The starting design is a nanobody modelled against DNA topoisomerase IV from Bacteroidota, with its CDR3 loop lying across the target's strands. The target sequence may represent a single domain.

Target: MRFFYLLLLLTLLSCYSTTRNCKDFKTGEFYSEVIIGDVLYKSTFSRSKNLQVEIYNKKTDSSQLRWINDCEVVFKTINPKNMAEQKDIHLKILTTTDSSYTYEYSYVGEIKKQKGIAYRVK

Starting nanobody: EVQLVESGGGLVQPGGSLTLSCAASGSTDNIIVTAWYRQAPGKKRELVAGIDSDGSTKYMDSVKGRFTISRDNAKNSVYLQMNSLRAEDTAVYYCAAFVYIGPGLIMQYWGQGTLVTVSS

Computed backbone of the complex, before any changes:
Amino acid sequence: MRFFYLLLLLTLLSCYSTTRNCKDFKTGEFYSEVIIGDVLYKSTFSRSKNLQVEIYNKKTDSSQLRWINDCEVVFKTINPKNMAEQKDIHLKILTTTDSSYTYEYSYVGEIKKQKGIAYRVK
Amino acid sequence: EVQLVESGGGLVQPGGSLTLSCAASGSTDNIIVTAWYRQAPGKKRELVAGIDSDGSTKYMDSVKGRFTISRDNAKNSVYLQMNSLRAEDTAVYYCAAFVYIGPGLIMQYWGQGTLVTVSS
């Protein structure tokens, strides 16, 4: 009976540890940060069902979003201004908390991924 | 995608000078920072100098006054002028570009490195 309770407890811990709440991050307002040397670069963006709007370096950028599933999305820049903005970006949410998510991203079709973290603004 | 090619490394005596070059090609329009890093054998890679899109520069303390970072936008190139070189400046020097690619996303691109050896 005691061994049976220990087995049941282990299965409950496993279920909780694998849960991602990607749906919670499909909409809302977020920020992410990158530190280069001692300089902090912050990006703030809003996300709705099919649109993300970002203000970075006093410029507004918009992207069309296409969610492949709850945790994976493709970004297509609206009105791209240069060759870098013409490429689509694949993003996959890796882990979530109540207020943040980690992710990996690359240009569509590239194997090597880069990683980031974003935080909810409230 | 951005490709970076470093050049200008070599063997130099203490107190000498070298100019490193970093030529960028590909989708360079959204580079927000170009920087030089270096890595000595058995040590971690460290930031040496950086220049942002506005032309603002940053330097690690040990190179201030000796090294100067500059940019030539017409050539898509960034330079590191290294003067008064010391043995402790011996390292592989890497060029890095930090590129804004879209909402909340910055890509990092690295060159293959150029060796600087300072010895008598």
């Amino acid at each position: 009976m005691r061994f049976f309770y220990l087995l049941l407890l282990l299965t409950l811990l496993s279920c909780y540890s694998t849960t991602r709440n990607c749906k919670d991050f499909k909409t809302g307002e977020f920020y992410s940060e990158v530190i280069i040397g001692d300089v902090l670069y912050k990006s703030t963006f809003s996300r709705s069902k099919n649109l993300q709007v970002e203000i970075y370096n006093k410029k507004t950028d918009s992207s069309q979003l296409r969610w492949i599933n709850d945790c994976e999305v493709v970004f297509k820049t609206i009105n791209p201004k240069n060759m870098a903005e013409q490429k689509d970006i694949h993003l996959k949410i890796l882990t979530t908390t109540d207020s943040s998510y980690t992710y990996e991203y690359s240009y569509v079709g590239e194997i090597k991924k880069q990683k980031g973290i974003a935080y909810r603004v409230k | 995608e951005v490709q970076l090619v470093e050049s200008g490394g070599g063997l130099v005596q203490p107190g000498g000078s070298l100019t490193l070059s970093c030529a960028a090609s590909g989708s360079t329009d959204n580079i927000i920072v170009t920087a030089w890093y270096r890595q000595a054998p058995g040590k971690k890679r460290e930031l040496v100098a950086g220049i942002d899109s506005d032309g603002s520069t940053k330097y690690m303390d040990s190179v201030k006054g000796r090294f100067t970072i500059s940019r030539d936008n017409a050539k898509n190139s960034v330079y590191l002028q290294m003067n008064s070189l010391r043995a402790e400046d011996t390292a592989v020097y890497y060029c890095a570009a930090f590129v804004y690619i879209g909402p909340g996303l910055i890509m990092q691109y690295w060159g293959q490195g150029t060796l600087v050896t300072v010895s008598s």

Residues are numbered sequentially along each chain, not by an antibody scheme. In CDR3, Y100 hydrogen-bonds to target E54 and D61, while I101, L105 and M107 cover a largely aromatic patch formed by target I89, Y103, Y105 and Y107. Binder V33, F98 and I106 meet a second nonpolar patch at target V34, I36 and Y41, and CDR1 reaches target N82 to A84. All structures and outcomes here are computed rather than measured, with binding changes reflecting how a model rates each variant's interface.

Round 1 combines D29S in CDR1 with Y100F in CDR3, and predicted binding is reduced. Lacking the hydroxyl, F100 cannot hydrogen-bond to target E54 and D61, and its ring settles against target Y41, K42, S43 and Y56. Binder positions 29 and 30 also lose their hold on target N82. Either loss could be responsible, and the starting sequence remains the working design.

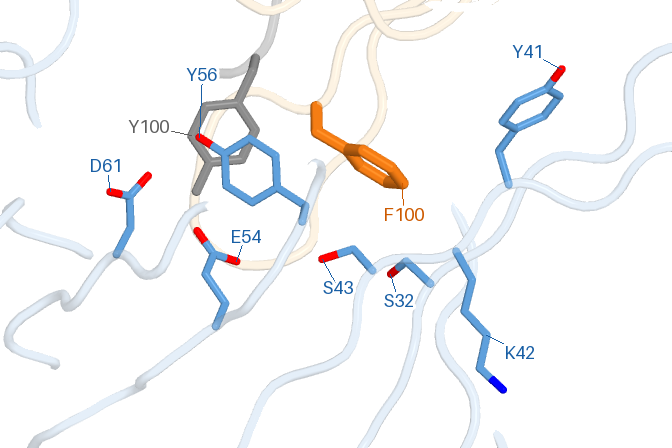
Y100F is shown with the old side chain in gray, the new one in orange and target residues, including Y41, E54, Y56 and D61, in blue. The close-ups each come from a single predicted structure, whose polar contacts are dashed; some don't hold up in repeat predictions, and the text doesn't count them.

Round 2 makes V33T in CDR1, leaving predicted binding essentially unchanged. Threonine resembles valine in shape and still rests on target I36, although binder positions 32 and 33 both lose contact with target Y41. Those contacts appear dispensable here, but the substitution offers no advantage and is not kept.

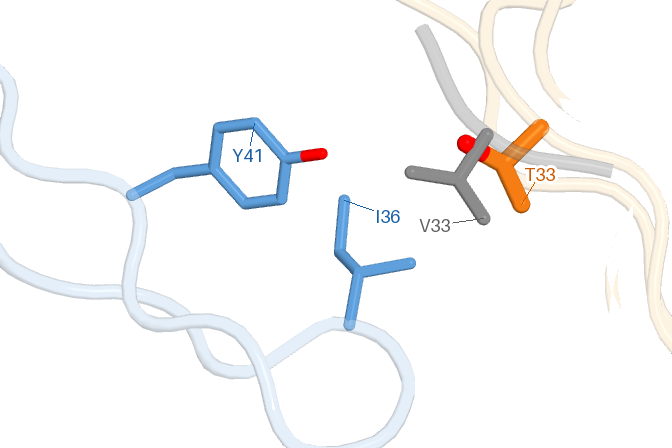
V33T is shown beside target I36 and Y41.

In round 3, P103A and I106P together give a better predicted binder. Alanine has the backbone NH that proline lacks, and A103 forms a backbone hydrogen bond to target Q52 while staying against target F75. P106 preserves the contact with target V34 and the backbone bond to target Y105, and adds target Y41. Moving the proline may place the loop's rigidity where it fits better, though neither substitution is tested alone. Both enter the working design.

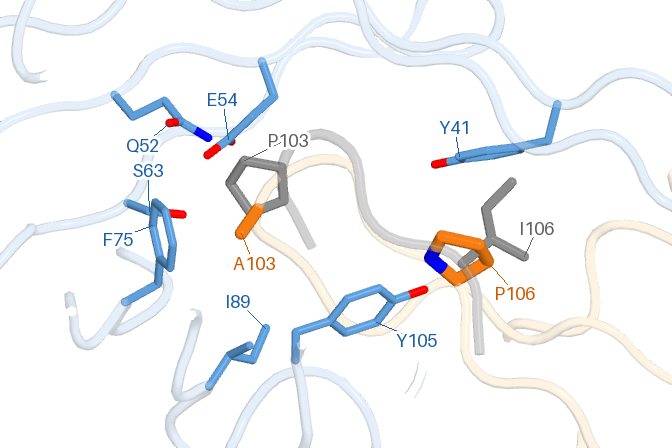
P103A and I106P are shown with target Y41, Q52, F75 and Y105.

Round 4 introduces G104L, which is predicted to destabilize the complex. Leucine reaches target F75, L91, Y103 and Y105, but the glycine's backbone bonds to target Y41 and S43 give way to one with target E54, and binder A103 loses its bond to target Q52. The added nonpolar contact apparently fails to repay this rearrangement, so glycine stays.

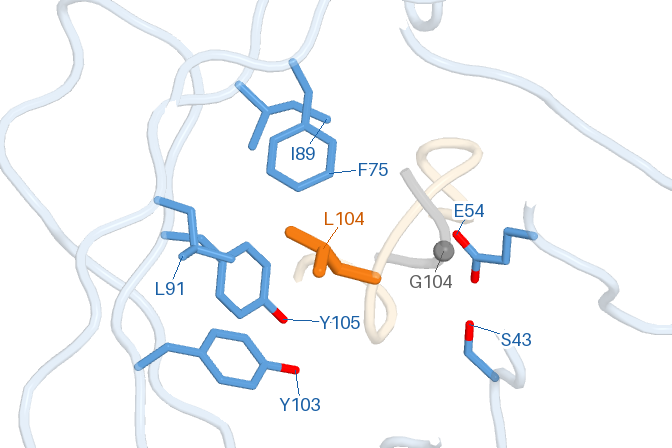
G104L is shown among target E54, F75, L91, Y103 and Y105.

Round 5 pairs G104Y with P106Q, and the predicted effect is about neutral. Tyrosine also forfeits the glycine's backbone bonds, but lies against target S32, F45 and Y103 and hydrogen-bonds to the last. Q106 keeps the backbone bond to target Y105 while trading target V34 and Y41 for I36. A large residue can therefore fit at 104, at least with this partner. Neither substitution is carried forward.

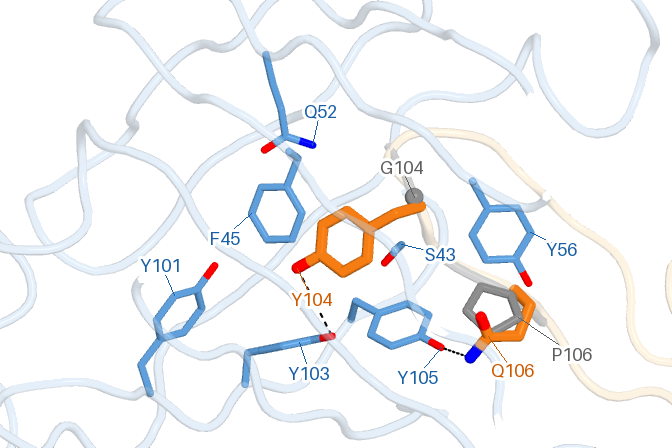
G104Y and P106Q are shown with target F45, Y103 and Y105.

With K58H in CDR2 and Y100R, round 6 yields a much poorer predicted binder. H58 rests more fully on target V39 than lysine does, and R100 forms salt bridges with target E54 and D61, where tyrosine had bonded to D61. These contacts look favorable and do not explain the result, although binder G104 does lose its bond to target S43. The working design keeps K58 and Y100.

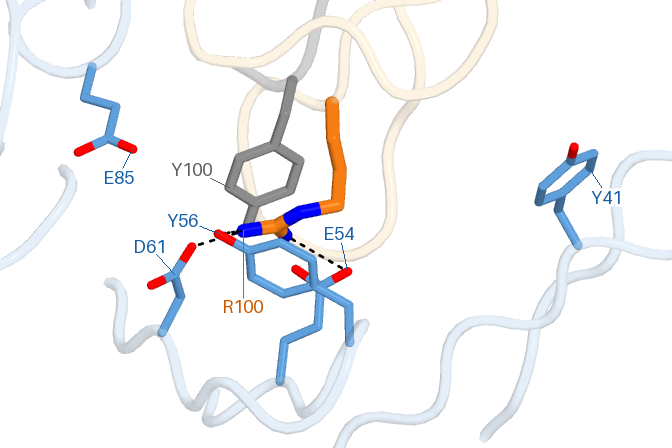
Y100R is shown with target E54, Y56, D61 and E85.

Round 7 tests L105F, and the predicted effect is negative. Phenylalanine retains leucine's contacts with target Y103 and Y105 and extends to target F75, I89 and L91. Meanwhile, binder A103 and G104 lose their backbone bonds to target Q52 and S43. As in round 4, extra bulk seems to gain packing at the expense of the neighboring backbone. Leucine is retained.

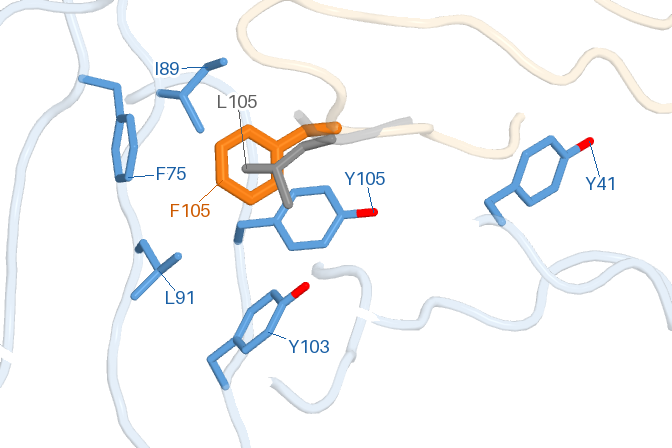
L105F is shown among target F75, I89, L91, Y103 and Y105.

Round 8 brings A103L and Y109D, and predicted binding is greatly reduced. L103 adds contact with target I89 and a backbone bond to target E54, but binder G104 again loses target S43. Position 109 goes from grazing target Y107 to grazing target K112. Crowding at 103 or the loss of an aromatic support at 109 might disturb the loop, but the contacts leave the size of the drop unexplained. Both are discarded.

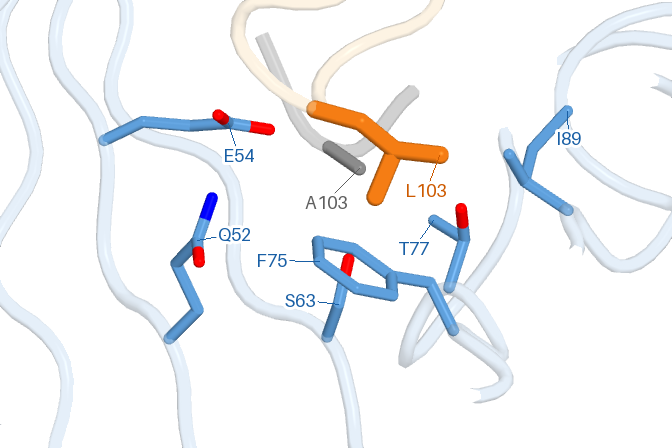
A103L is shown with target Q52, E54, F75 and I89.

In round 9, F98L and M107L are predicted to stabilize the complex. L98 keeps target I36 and adds target Y41, while L107 stays on target Y107. Binder positions 107 and 108 release target Q114, but binder S27 and framework Y37 gain hydrogen bonds to the backbones of target A84 and G37, respectively. The pair may help the whole nanobody seat itself, and both join the working design.

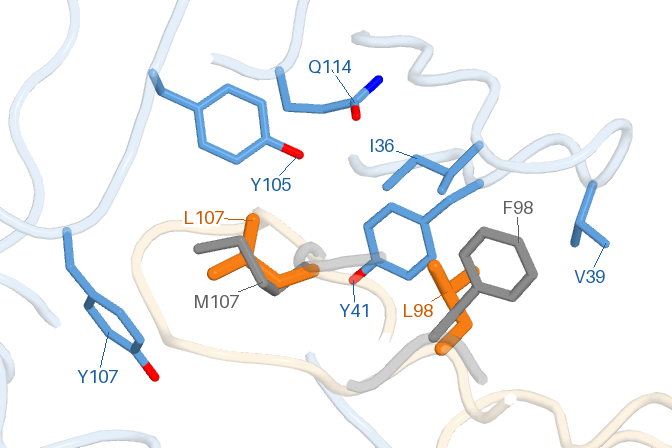
F98L and M107L are shown with target I36, Y41, Y107 and Q114.

Round 10 makes the single substitution Q108M, and predicted binding is improved. Both side chains lie against target I36, so no new partner accounts for the gain. A flexible, nonpolar thioether plausibly suits an isoleucine surface better than an amide that prefers water. M108 is carried forward.

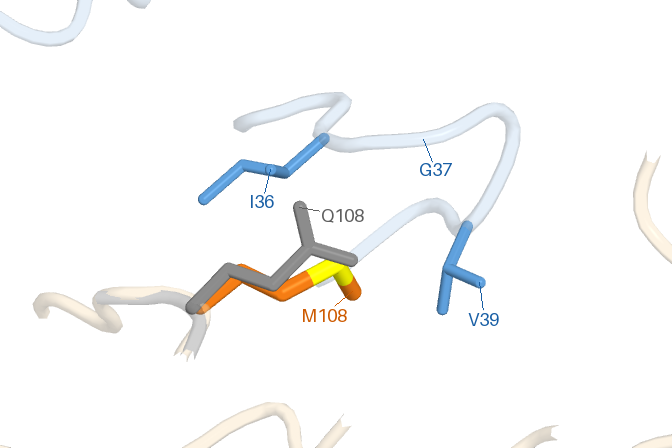
Q108M is shown beside target I36, G37 and V39.

Round 11 combines S53N in CDR2 with M108L, giving a poorer predicted binder. Leucine still meets target I36, and N53 only brushes target N57, where serine had no steady partner. Binder N30 loses its backbone bond to target Y56. Branched leucine may fit less well than methionine, but the asparagine could equally be responsible. Neither is kept.

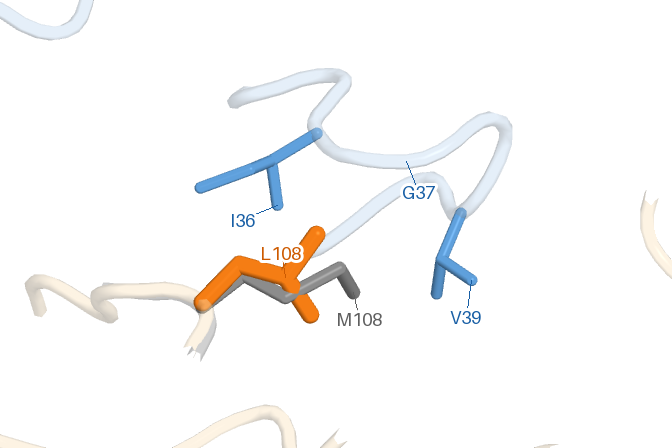
M108L is shown beside target I36, G37 and V39.

Round 12 introduces A103R and P106G, with a strongly negative predicted effect. The model cannot place this nanobody reliably, so its contacts cannot be interpreted. Arginine puts a long, charged chain where alanine met target F75, and glycine removes the ring that stiffened the loop against target V34 and Y41. Either could unsettle CDR3, and the working design stands.

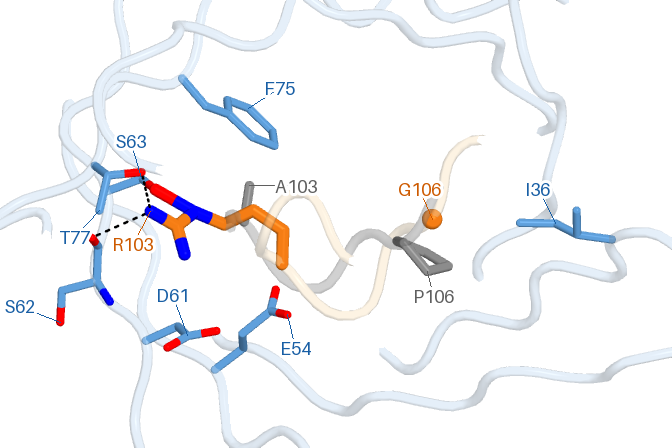
A103R and P106G are shown with target I36, E54, D61 and F75.

In round 13, S53E and G102D are predicted to destabilize the complex severely. E53 hardly reaches target N57. D102, replacing a glycine that only skimmed the surface, puts a carboxylate against nonpolar target I89 and near acidic target E85. The nanobody shifts, losing the salt bridge from its E1 to target K87 and the bond from its S27 to target A84. Charge repulsion is a likely contributor, and the pair is dropped.

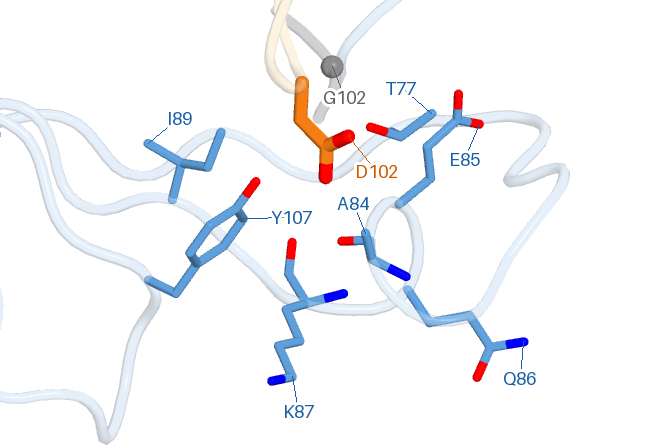
G102D is shown with target T77, E85, K87 and I89.

Round 14 couples Y100D with M108Q, and predicted binding is sharply reduced. Aspartate hydrogen-bonds to target Y56, but gives up tyrosine's bonds to target E54 and D61 and brings negative charge close to target D61 and E85. Q108 still touches target I36 but reverses the favorable substitution of round 10. Both probably contribute, and neither is adopted.

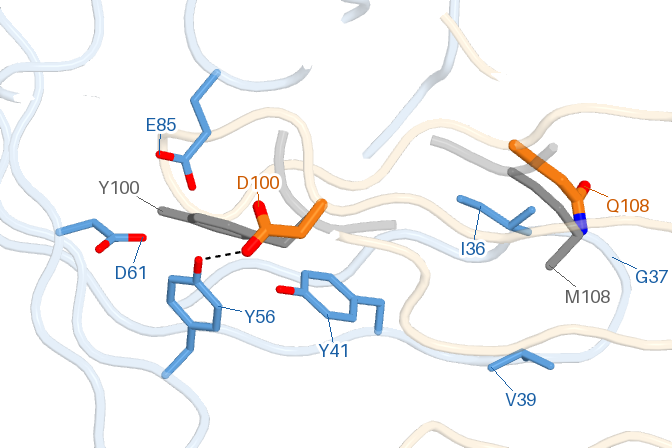
Y100D and M108Q are shown with target I36, Y56, D61 and E85.

Round 15 tests L105H, and the variant is a far poorer predicted binder. Histidine hydrogen-bonds to target Y103 but no longer lies against target Y105, and the nanobody moves, breaking its links to target A84 and K87. Taken with L105F, this suggests that the site prefers a moderate aliphatic side chain to either a larger ring or a polar one. Leucine stays.

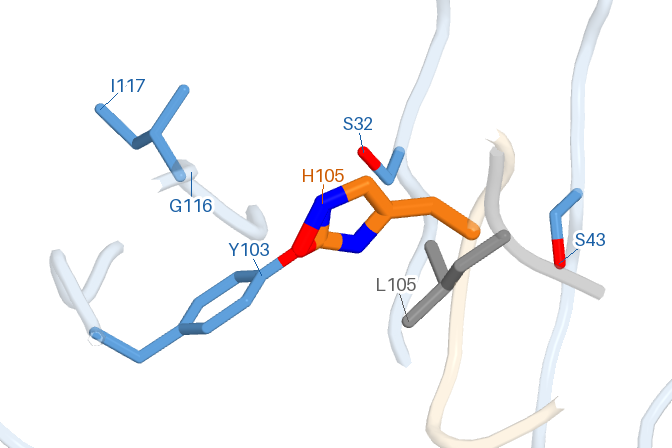
L105H is shown near target S32, S43 and Y103, with the old binder laid onto the new pose.

Round 16 makes I31L and I32M in CDR1, and the predicted effect is strongly negative. I31 had grazed target Y56 and I32 had rested on target Y41, whereas neither replacement holds a steady contact. Nearby, binder S27 and N30 lose their bonds to target A84 and Y56. The β-branched isoleucines may help shape CDR1 for those bonds, and both are retained.

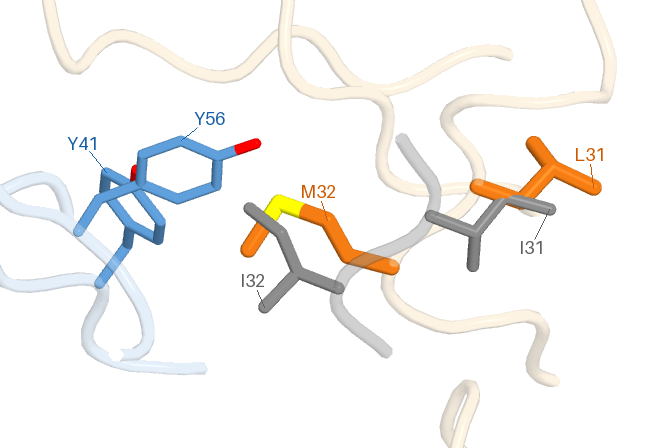
I31L and I32M are shown with target Y41 and Y56.

The best design overall is the one reached in round 10, carrying F98L, P103A, I106P, M107L and Q108M. It is a far better predicted binder than the start, and its interface is modelled with confidence.

Final nanobody: EVQLVESGGGLVQPGGSLTLSCAASGSTDNIIVTAWYRQAPGKKRELVAGIDSDGSTKYMDSVKGRFTISRDNAKNSVYLQMNSLRAEDTAVYYCAALVYIGAGLPLMYWGQGTLVTVSS

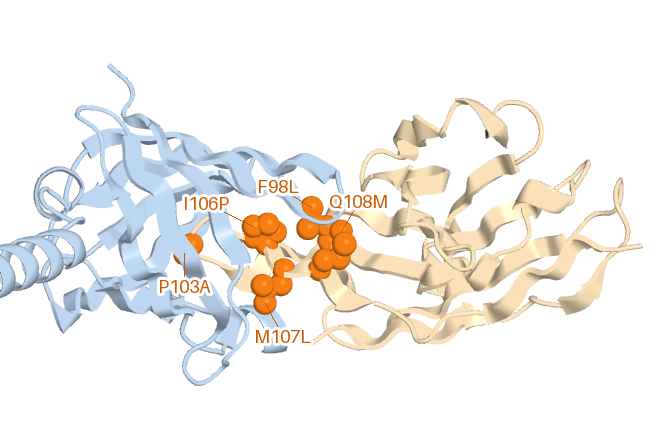
The whole final complex is shown with the target in pale blue, the binder in pale orange and the side chains that differ from the start as orange spheres.

Against this target, the predictions favor a CDR3 that combines moderate nonpolar side chains with backbone hydrogen bonds. Binder L98, P106 and M108 cover target V34, I36 and Y41, while I101, L105 and L107 cover target I89 and the tyrosines at 103, 105 and 107. Alanine at binder 103, paired with proline at 106, suits backbone bonding to target Q52, E54 and Y105. Tyrosine is favored at 100, offering a neutral hydroxyl to target E54 and D61, although its replacements are only tested alongside other substitutions. Binder E1, S27, N30, I32 and Y37 support the interface from outside CDR3.

The predictions disfavor acidic residues at binder 100 and 102, near the target's own carboxylates, as well as variants with a bulky residue at 103, phenylalanine or histidine at 105, or both CDR1 isoleucines replaced. Nothing tried at 104 improves on glycine. Added packing or a new salt bridge is not sufficient for better predicted binding, especially when neighboring backbone bonds are lost.